Mutating an antibody Fv against a bacterial acylphosphatase

The target, an acylphosphatase from the Bacteroidota/Chlorobiota group: MSIVNAKIVVSGSVQGVGYRWFADRIARKHELYGFVENRPDGTVFLEVEGERKAVEECVKDLKTGPRSASVTNVAVEWGPPHHLFIAFKIKA

The starting Fv: VH: EVQLQESGPSLVKPSQTLSLTCSVTGDSDSGDDWSWIRKFPGNKLEYMGYIDDDGDTTYHPSLKSRISITRDTSKNQHYLQLSSVTTEDTATYYCANGPGDYWGEGTLVTVSA VL: DIVLTQSPATLSVTPGDSVSLSCRASQSVRAYLHWYQQKSHESPRLLIKYMLERDSGIPSRFSGSGSGTDFTLSINSVETEDFGMYFCQQYKSFPFTFGGGTKLEIK

Structure prediction before any mutation:
């Protein structure tokens, strides 16, 4: 039962398709902290913290995405937690 | 930013269906969750439900048999239908995004014989 | 359903006073607690999101604090435009719920 950090880059047709709100629902479901944002290069970036198993399930859900999305890659960088987040937030 | 405007009738008879439209302008690239919230006389707020970008809906359990939220993405509109209304459905109805980052102006709907 | 209880129901103050409004949740909502202001004949306006974060354009005299089940909205040096209703909302678990509100009125 360990807390981990994951930096996640989601590639594909993933902006403008409700991906950030999808990620928000998934993070609340799995009791994860962090944030999600759209990047200028067309990717969606997440940083998540929580129990390793919950983060792994989150990554699996992110690979699917909402039905309107076409996810071509999900890159994950694992690391130790920073304990700086109090919720999961959608960044504008 | 994002602007929302409700439209529809202000008076509905008991047993009829209340139908409202929310028109959204401003954020054309957003895939937001779109919600309906109502405020009863006496300042009680109720989050009725929402529709996501895929068209999937989530409804307050007490309304699940009577509520329908739908959308037309080409018009940037979403719709509330509430069937079999009673005077207890008299409220100001708001559309909003997500939890309530942005709210429409609100429209008072009175249910009266 | 998660019940949010706001107190006091009414708070009568003079402009310049500092006040605190309470919101208590029946179970933990972590930091998923938002505060709204609603003035007469207006729509609700988001003030504080995620317990602590002021929304864009909200004056710094508004601040939020709390933990899991006990939350406070503070207004330092109340101004005349601050009078109206204040609602808390939990966004942790559906159905999302609101408190009953606190009316801030001029003494």
């Amino acid at each position: 039962m360990s807390i981990v950090n994951a930096k996640i880059v989601v590639s594909g047709s993933v902006q403008g398709v409700g991906y950030r709100w999808f990620a928000d629902r998934i993070a609340r479901k799995h009791e994860l902290y962090g944030f999600v944002e759209n990047r200028p290069d067309g990717t969606v970036f997440l940083e998540v913290e929580g129990e390793r198993k919950a983060v792994e399930e989150c990554v699996k859900d992110l690979k699917t995405g909402p039905r309107s999305a076409s996810v071509t890659n999900v890159a994950v960088e694992w690391g130790p937690p920073h304990h700086l987040f109090i919720a999961f937030k959608i960044k504008a | 930013e994002v602007q929302l405007q409700e439209s529809g009738p202000s008076l509905v008879k008991p047993s009829q269906t209340l139908s409202l439209t929310c028109s959204v302008t401003g954020d054309s690239d957003s895939g937001d969750d779109w919600s309906w919230i109502r405020k009863f006389p006496g300042n009680k707020l109720e989050y009725m439900g929402y529709i996501d970008d895929d068209g999937d809906t989530t409804y307050h359990p007490s309304l699940k048999s009577r509520i329908s939220i739908t959308r037309d993405t080409s018009k940037n509109q979403h719709y509330l239908q509430l069937s079999s209304v009673t005077t207890e459905d008299t409220a100001t109805y708001y559309c909003a995004n997500g939890p309530g980052d942005y709210w429409g102006e609100g429209t008072l709907v009175t249910v009266s014989a | 359903d998660i019940v949010l209880t706001q107190s006091p129901a009414t708070l009568s103050v003079t402009p310049g006073d500092s006040v605190s409004l309470s919101c208590r949740a029946s179970q933990s909502v972590r930091a998923y607690l938002h505060w709204y202001q609603q003035k007469s004949h207006e729509s609700p306006r988001l003030l504080i999101k995620y317990m602590l974060e002021r929304d864009s354009g909200i004056p710094s005299r508004f601040s939020g604090s709390g933990s899991g089940t006990d939350f406070t909205l503070s207004i330092n040096s109340v101004e005349t435009e601050d009078f109206g209703m204040y609602f808390c909302q939990q966004y942790k678990s559906f159905p999302f719920t609101f408190g009953g509100g606190t009316k801030l009125e001029i003494k």

H: and L: mark the antibody's heavy and light chains, each numbered sequentially; unprefixed residues are the target's. The heavy chain meets helix residues Trp21 and Arg25 and the loops around Val17 and Arg67. The light chain covers Arg28, Tyr33 and the stretch from Ile86 to Lys89.

All structures and effects come from comparing computed interfaces, not from measurement. Each trial mutates the template, the best design so far.

Trial 1 makes H:p.Pro99Trp and L:p.Glu53Gln. The proline rests against Trp21, and the glutamate forms a salt bridge with Lys89. The resulting binder is predicted to be far looser than the template. No reliable pose emerges; crowding at Trp21 or the lost charge could be responsible.

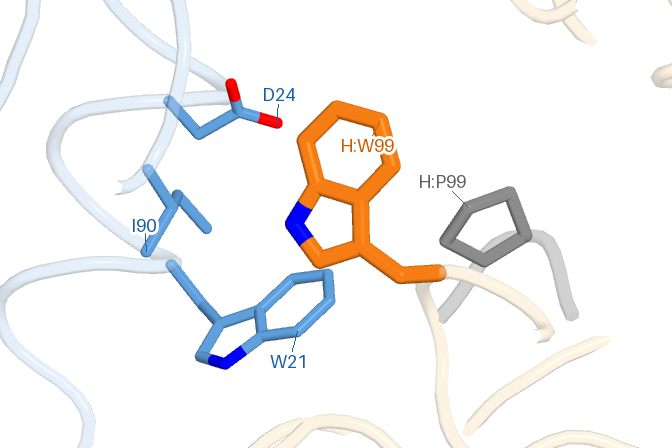
H:p.Pro99Trp overlaid on the template's pose near Trp21, Asp24 and Ile90, with the old side chain gray, the new orange and the target blue. These views use one predicted model apiece and draw its polar contacts as dashes; the text goes by what most predictions agree on, which may be fewer bonds.

Trial 2 combines H:p.Asp52Asn, L:p.Arg30Met, L:p.Ala31His and L:p.Tyr32Val. H:Asp52 pairs with Arg25, L:Arg30 hydrogen-bonds to Glu31 and Tyr33, and L:Ala31 touches Ile86. L:Tyr32 lies against Arg28 and Ala87 and bonds to the Phe88 backbone. Together these mutations yield a much looser predicted binder. Its placement is uncertain, perhaps because so much of CDR-L1 changes at once.

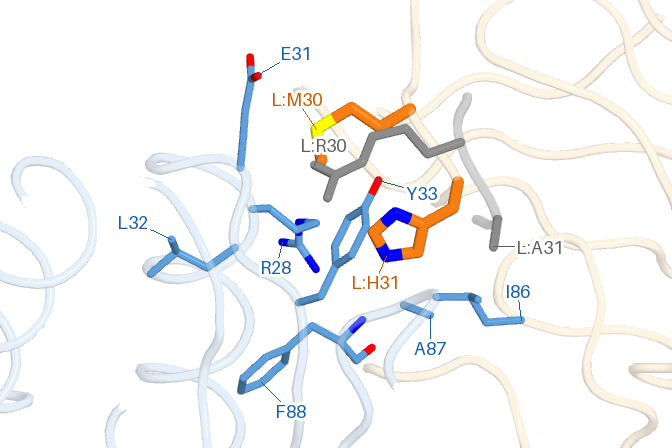
L:p.Arg30Met and L:p.Ala31His near Glu31, Tyr33 and Ile86.

Trial 3 tests H:p.Asp52Tyr and L:p.Tyr91Leu, replacing the partner of Arg25 and a ring lying against Arg28. Relative to the template, predicted binding deteriorates sharply. With no trustworthy pose, the cause stays unclear.

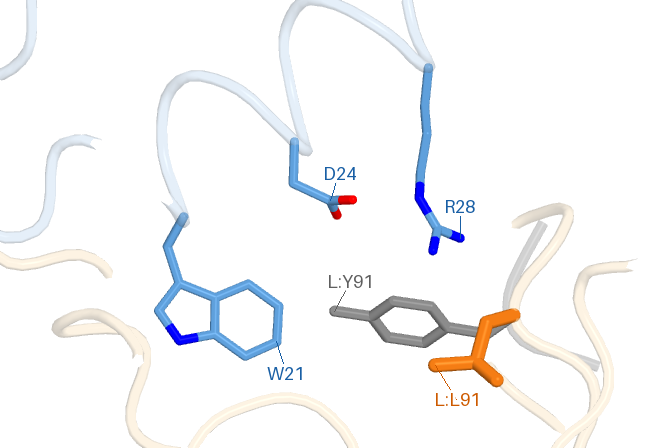
L:p.Tyr91Leu with Trp21, Asp24 and Arg28.

Trial 4 evaluates H:p.Ser30Asp, at a CDR-H1 position with no stable contact, and L:p.Glu53Asp, at the Lys89 bridge. The resulting binder is predicted to be tighter and becomes the template. H:Asp30 forms a salt bridge with Arg20, hydrogen-bonds to Asn38 and the Gly16 backbone, and touches Gln15. L:Asp53 keeps its bridge, while L:Tyr50 and L:Tyr91 gain backbone hydrogen bonds. A carboxylate suits a pocket of hydrogen-bond donors beside an arginine, so H:Asp30 is the likelier contributor, though it is not tested alone.

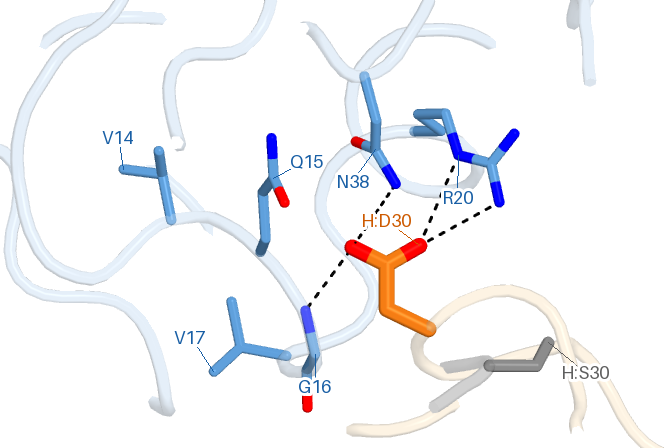
H:p.Ser30Asp among Gln15, Gly16, Arg20 and Asn38.

Trial 5 makes L:p.Tyr32His and L:p.Asp53Ile, altering the contacts with Arg28, Ala87 and Phe88 and the bridge to Lys89. The pair yields a far looser modelled binder. The Fv docks differently, with L:His32 against Tyr33 and L:Ile53 against Ile3 and Pro81, suggesting that one or both original residues hold the light chain in register.

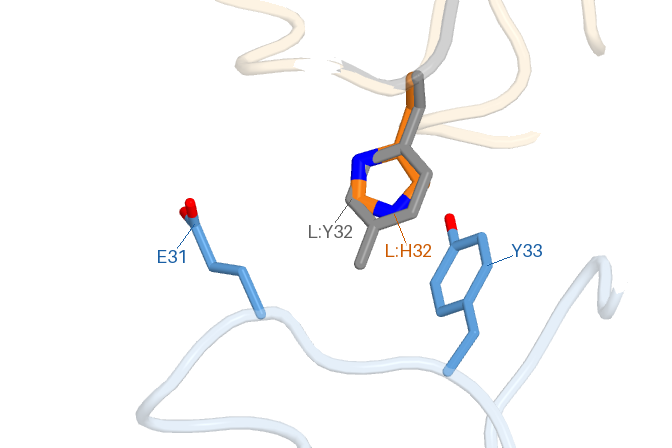
L:p.Tyr32His near Glu31 and Tyr33, with the template overlaid on the new pose.

Trial 6 pairs H:p.Asn97Ile with L:p.Tyr50Arg. The asparagine grazes Trp21; the tyrosine lies against Lys89 and bonds to the Ile90 backbone. Predicted binding falls steeply. The pose is unresolved, but an arginine beside Lys89 would plausibly be repelled.

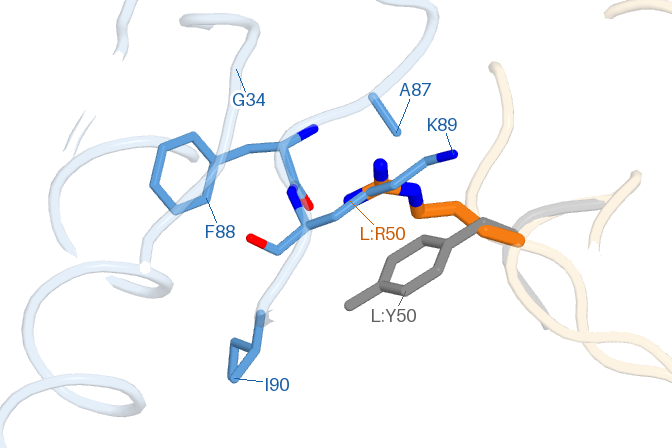
L:p.Tyr50Arg overlaid on the template's pose beside Phe88, Lys89 and Ile90.

Trial 7 evaluates H:p.Asp56Glu, at a salt bridge with Arg67, and L:p.Tyr91Leu, where the tyrosine packs against Arg28 and makes a backbone hydrogen bond with it. The resulting binder is predicted to be looser. H:Glu56 only brushes Arg67, and L:Leu91 keeps just the backbone bond. Either loss may matter; preserving a charge need not preserve a salt bridge.

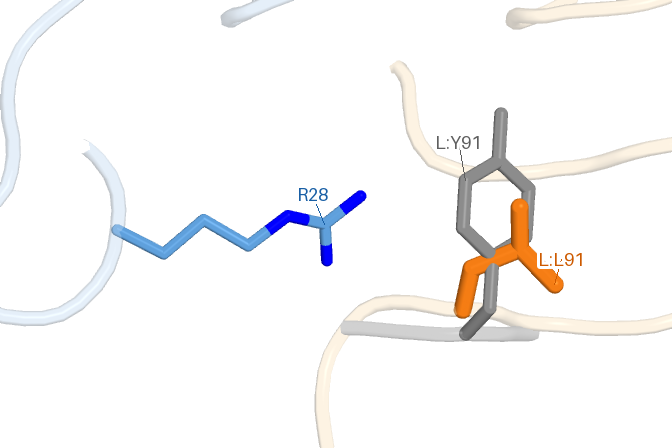
L:p.Tyr91Leu beside Arg28.

Trial 8 combines H:p.Asp29Leu, H:p.Asp56Trp, L:p.Ala31Glu and L:p.Tyr91Ser, whose original residues contact Arg20, Arg67, Ile86 and Arg28, respectively. The set yields a much looser predicted binder. No dependable complex forms in the model; removing acidic partners of arginines and putting a charge against greasy Ile86 are both suspects.

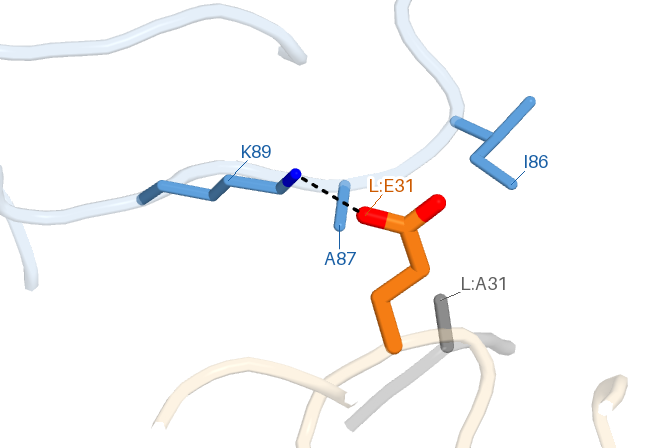
L:p.Ala31Glu near Ile86, Ala87 and Lys89.

Trial 9 makes H:p.Asp33Pro, L:p.Met51Ala, L:p.Tyr91Ile and L:p.Phe96His. H:Asp33 touches Trp21 and pairs with Arg25, L:Met51 grazes Ile86, L:Tyr91 meets Arg28, and L:Phe96 has no lasting contact. Predicted binding improves, and all four mutations enter the template. H:Pro33 keeps the Trp21 contact without the salt bridge, L:Ile91 retains only the backbone bond, and L:Ala51 and L:His96 make no steady contact. Proline may suit the indole face or stiffen the loop, but the contacts alone do not explain the gain.

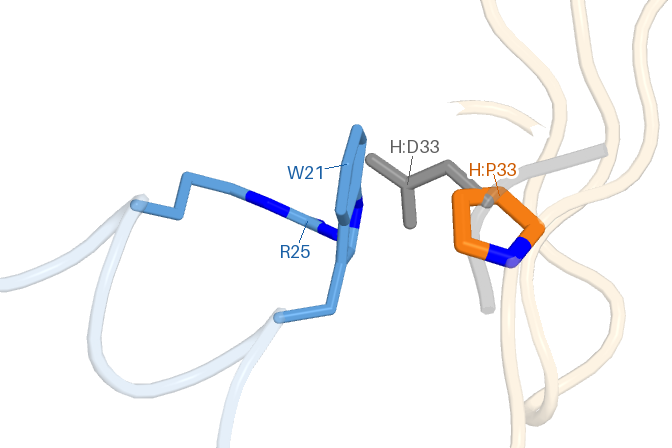
H:p.Asp33Pro with Trp21 and Arg25.

Trial 10 evaluates the reversions H:p.Asp30Ser and H:p.Pro33Asp, at residues engaging Gly18, Arg20 and Asn38, and Trp21, respectively. The resulting binder is predicted to be far looser. H:Ser30 scarcely reaches Gly16, and H:Asp29 moves onto the Gly16–Gly18 loop. H:Asp33 regains Arg25, but H:Asp52 and H:Asp56 lose their bridges. At least one of the reverted positions appears to matter greatly.

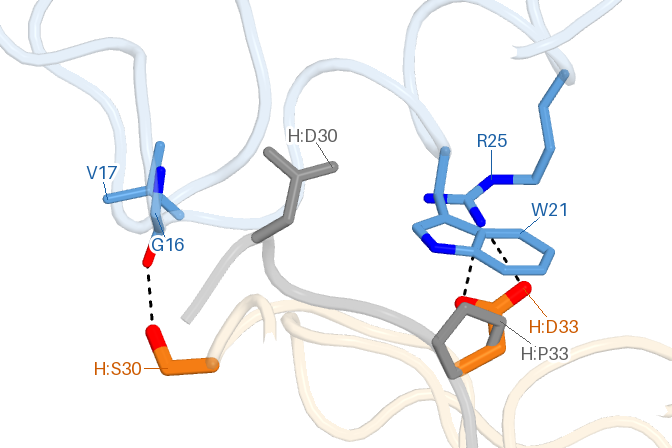
H:p.Asp30Ser and H:p.Pro33Asp near Gly16, Val17, Trp21 and Arg25, with the template overlaid on the new pose.

Trial 11 makes H:p.Trp34Leu, at a position without steady target contact, and H:p.Asp52Thr, at the bridge to Arg25. These mutations yield a tighter predicted binder, the new template. H:Leu34 also stays off the target, and H:Thr52 merely brushes Trp21. No new contact accounts for the gain, but the Arg25 bridge seems dispensable here, which cautions against blaming its loss for trials 2 and 3.

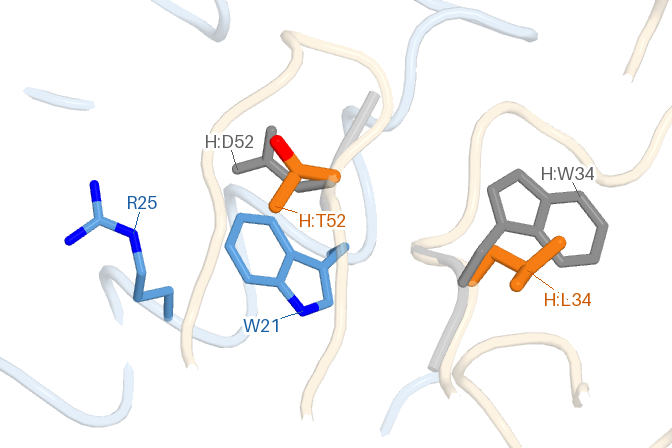
H:p.Asp52Thr and H:p.Trp34Leu with Trp21 and Arg25.

Trial 12 combines H:p.Asp54Leu, H:p.Gly55Thr, L:p.Arg30Lys and L:p.Ala31Thr. H:Asp54 hydrogen-bonds to Arg67 and Ser68, H:Gly55 has no stable contact, L:Arg30 bonds to Tyr33, and L:Ala31 touches Ile86. Predicted binding deteriorates greatly. The docking is unreliable; leucine cannot reproduce the aspartate's side-chain bonds, and losing glycine may strain the CDR-H2 turn.

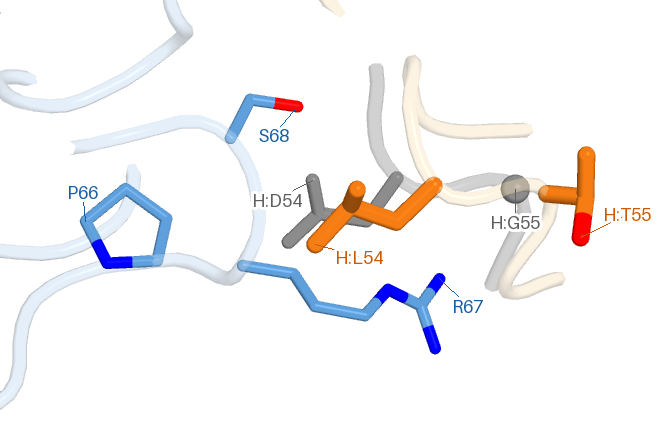
H:p.Asp54Leu and H:p.Gly55Thr overlaid on the template's pose beside Pro66, Arg67 and Ser68.

Trial 13 evaluates H:p.Gly31Ile, H:p.Tyr50Arg, L:p.Tyr32Ser and L:p.Lys92Arg. H:Gly31 skims Gly16–Gly18, H:Tyr50 packs against Trp21, L:Tyr32 spans Arg28, Ala87 and Phe88, and L:Lys92 grazes Arg28. The resulting binder is predicted to be much looser. It finds no convincing pose, possibly through losing the tyrosines or crowding the glycine-rich loop.

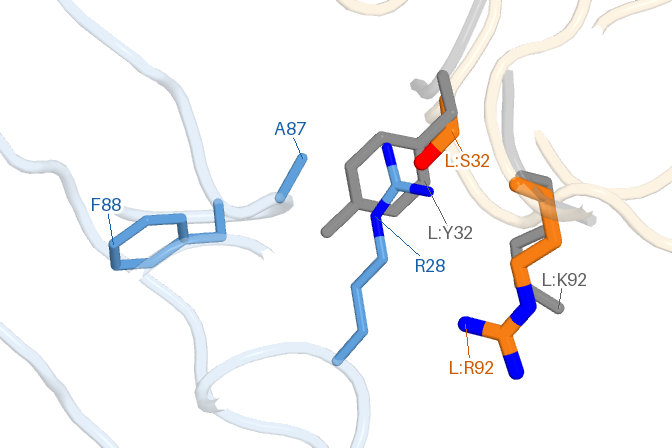
L:p.Tyr32Ser and L:p.Lys92Arg near Arg28, Ala87 and Phe88.

Trial 14 makes H:p.Asp30Gly, H:p.Pro33Val, H:p.Tyr50Asp and L:p.Tyr32Gly. These alter the network around Arg20, the Trp21 contacts of H:Pro33 and H:Tyr50, and the link to Phe88. The combination yields a far looser computed binder. Its position is undetermined, and with several apparent anchors removed, none can be singled out.

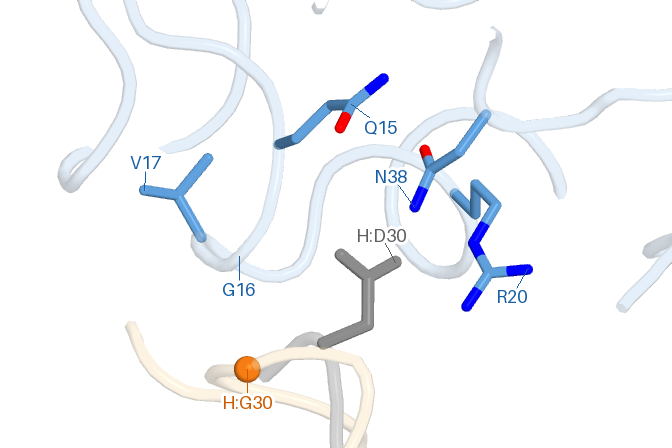
H:p.Asp30Gly among Gln15, Gly16, Arg20 and Asn38.

Trial 15 tests L:p.Tyr50Lys and L:p.Asp53Glu, both at residues contacting Lys89, with the tyrosine also bonding to Ile90. Predicted binding drops sharply. No pose is credible. Glutamate bridges to Lys89 in the starting design, so exchanging the ring for a positive charge is the likelier cause, echoing trial 6.

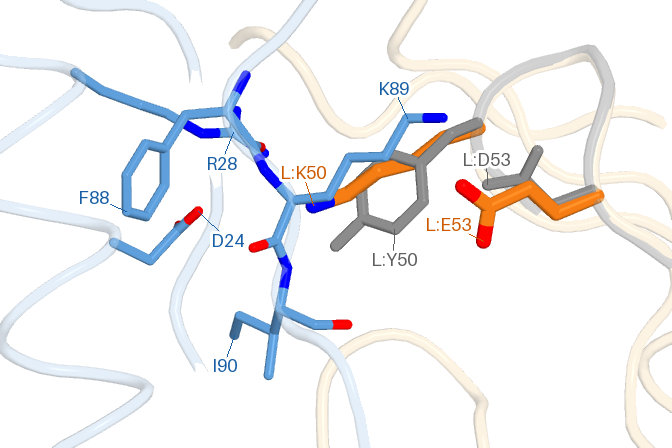
L:p.Tyr50Lys and L:p.Asp53Glu overlaid on the template's pose near Phe88, Lys89 and Ile90.

The best design is that of trial 11, which also carries the mutations of trials 4 and 9. It has a confidently modelled interface and is predicted to bind far more tightly than the start.

Its sequence: VH: EVQLQESGPSLVKPSQTLSLTCSVTGDSDDGDPLSWIRKFPGNKLEYMGYITDDGDTTYHPSLKSRISITRDTSKNQHYLQLSSVTTEDTATYYCANGPGDYWGEGTLVTVSA VL: DIVLTQSPATLSVTPGDSVSLSCRASQSVRAYLHWYQQKSHESPRLLIKYALDRDSGIPSRFSGSGSGTDFTLSINSVETEDFGMYFCQQIKSFPHTFGGGTKLEIK

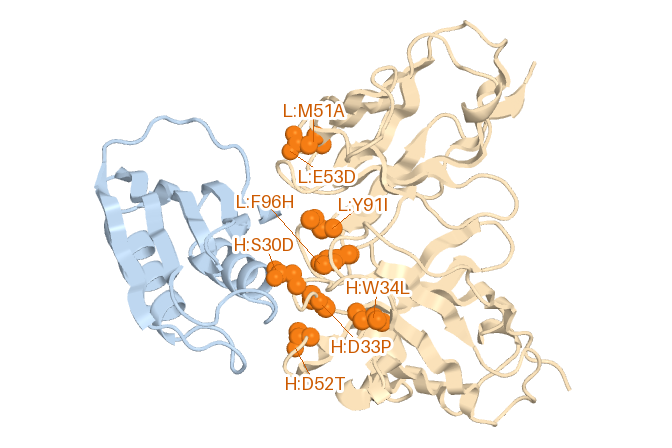
The final complex, with the target pale blue, the binder pale orange and side chains that differ from the start as orange spheres.

Because every trial changes several residues, preferences at single positions remain inferences. On the heavy chain, the predictions favor aspartate at H:30 for Arg20, Asn38 and the Gly16–Gly18 backbone, aspartate at H:54 for Arg67 and Ser68, and the rings of H:Pro33 and H:Tyr50 against Trp21. An acidic partner for Arg25 appears unnecessary.

On the light chain, they favor tyrosines at L:32 and L:50 to bond with the Phe88 and Ile90 backbones, and an acid at L:53 for Lys89. L:Arg30 serves Tyr33, nonpolar L:Ala31 and L:Leu52 cover Ile86, and L:91 can keep its backbone bond to Arg28 without a ring. The predictions argue against placing positive charge beside Lys89, shrinking L:Tyr32, putting tryptophan at H:99, or stripping the carboxylates from H:30 and H:54.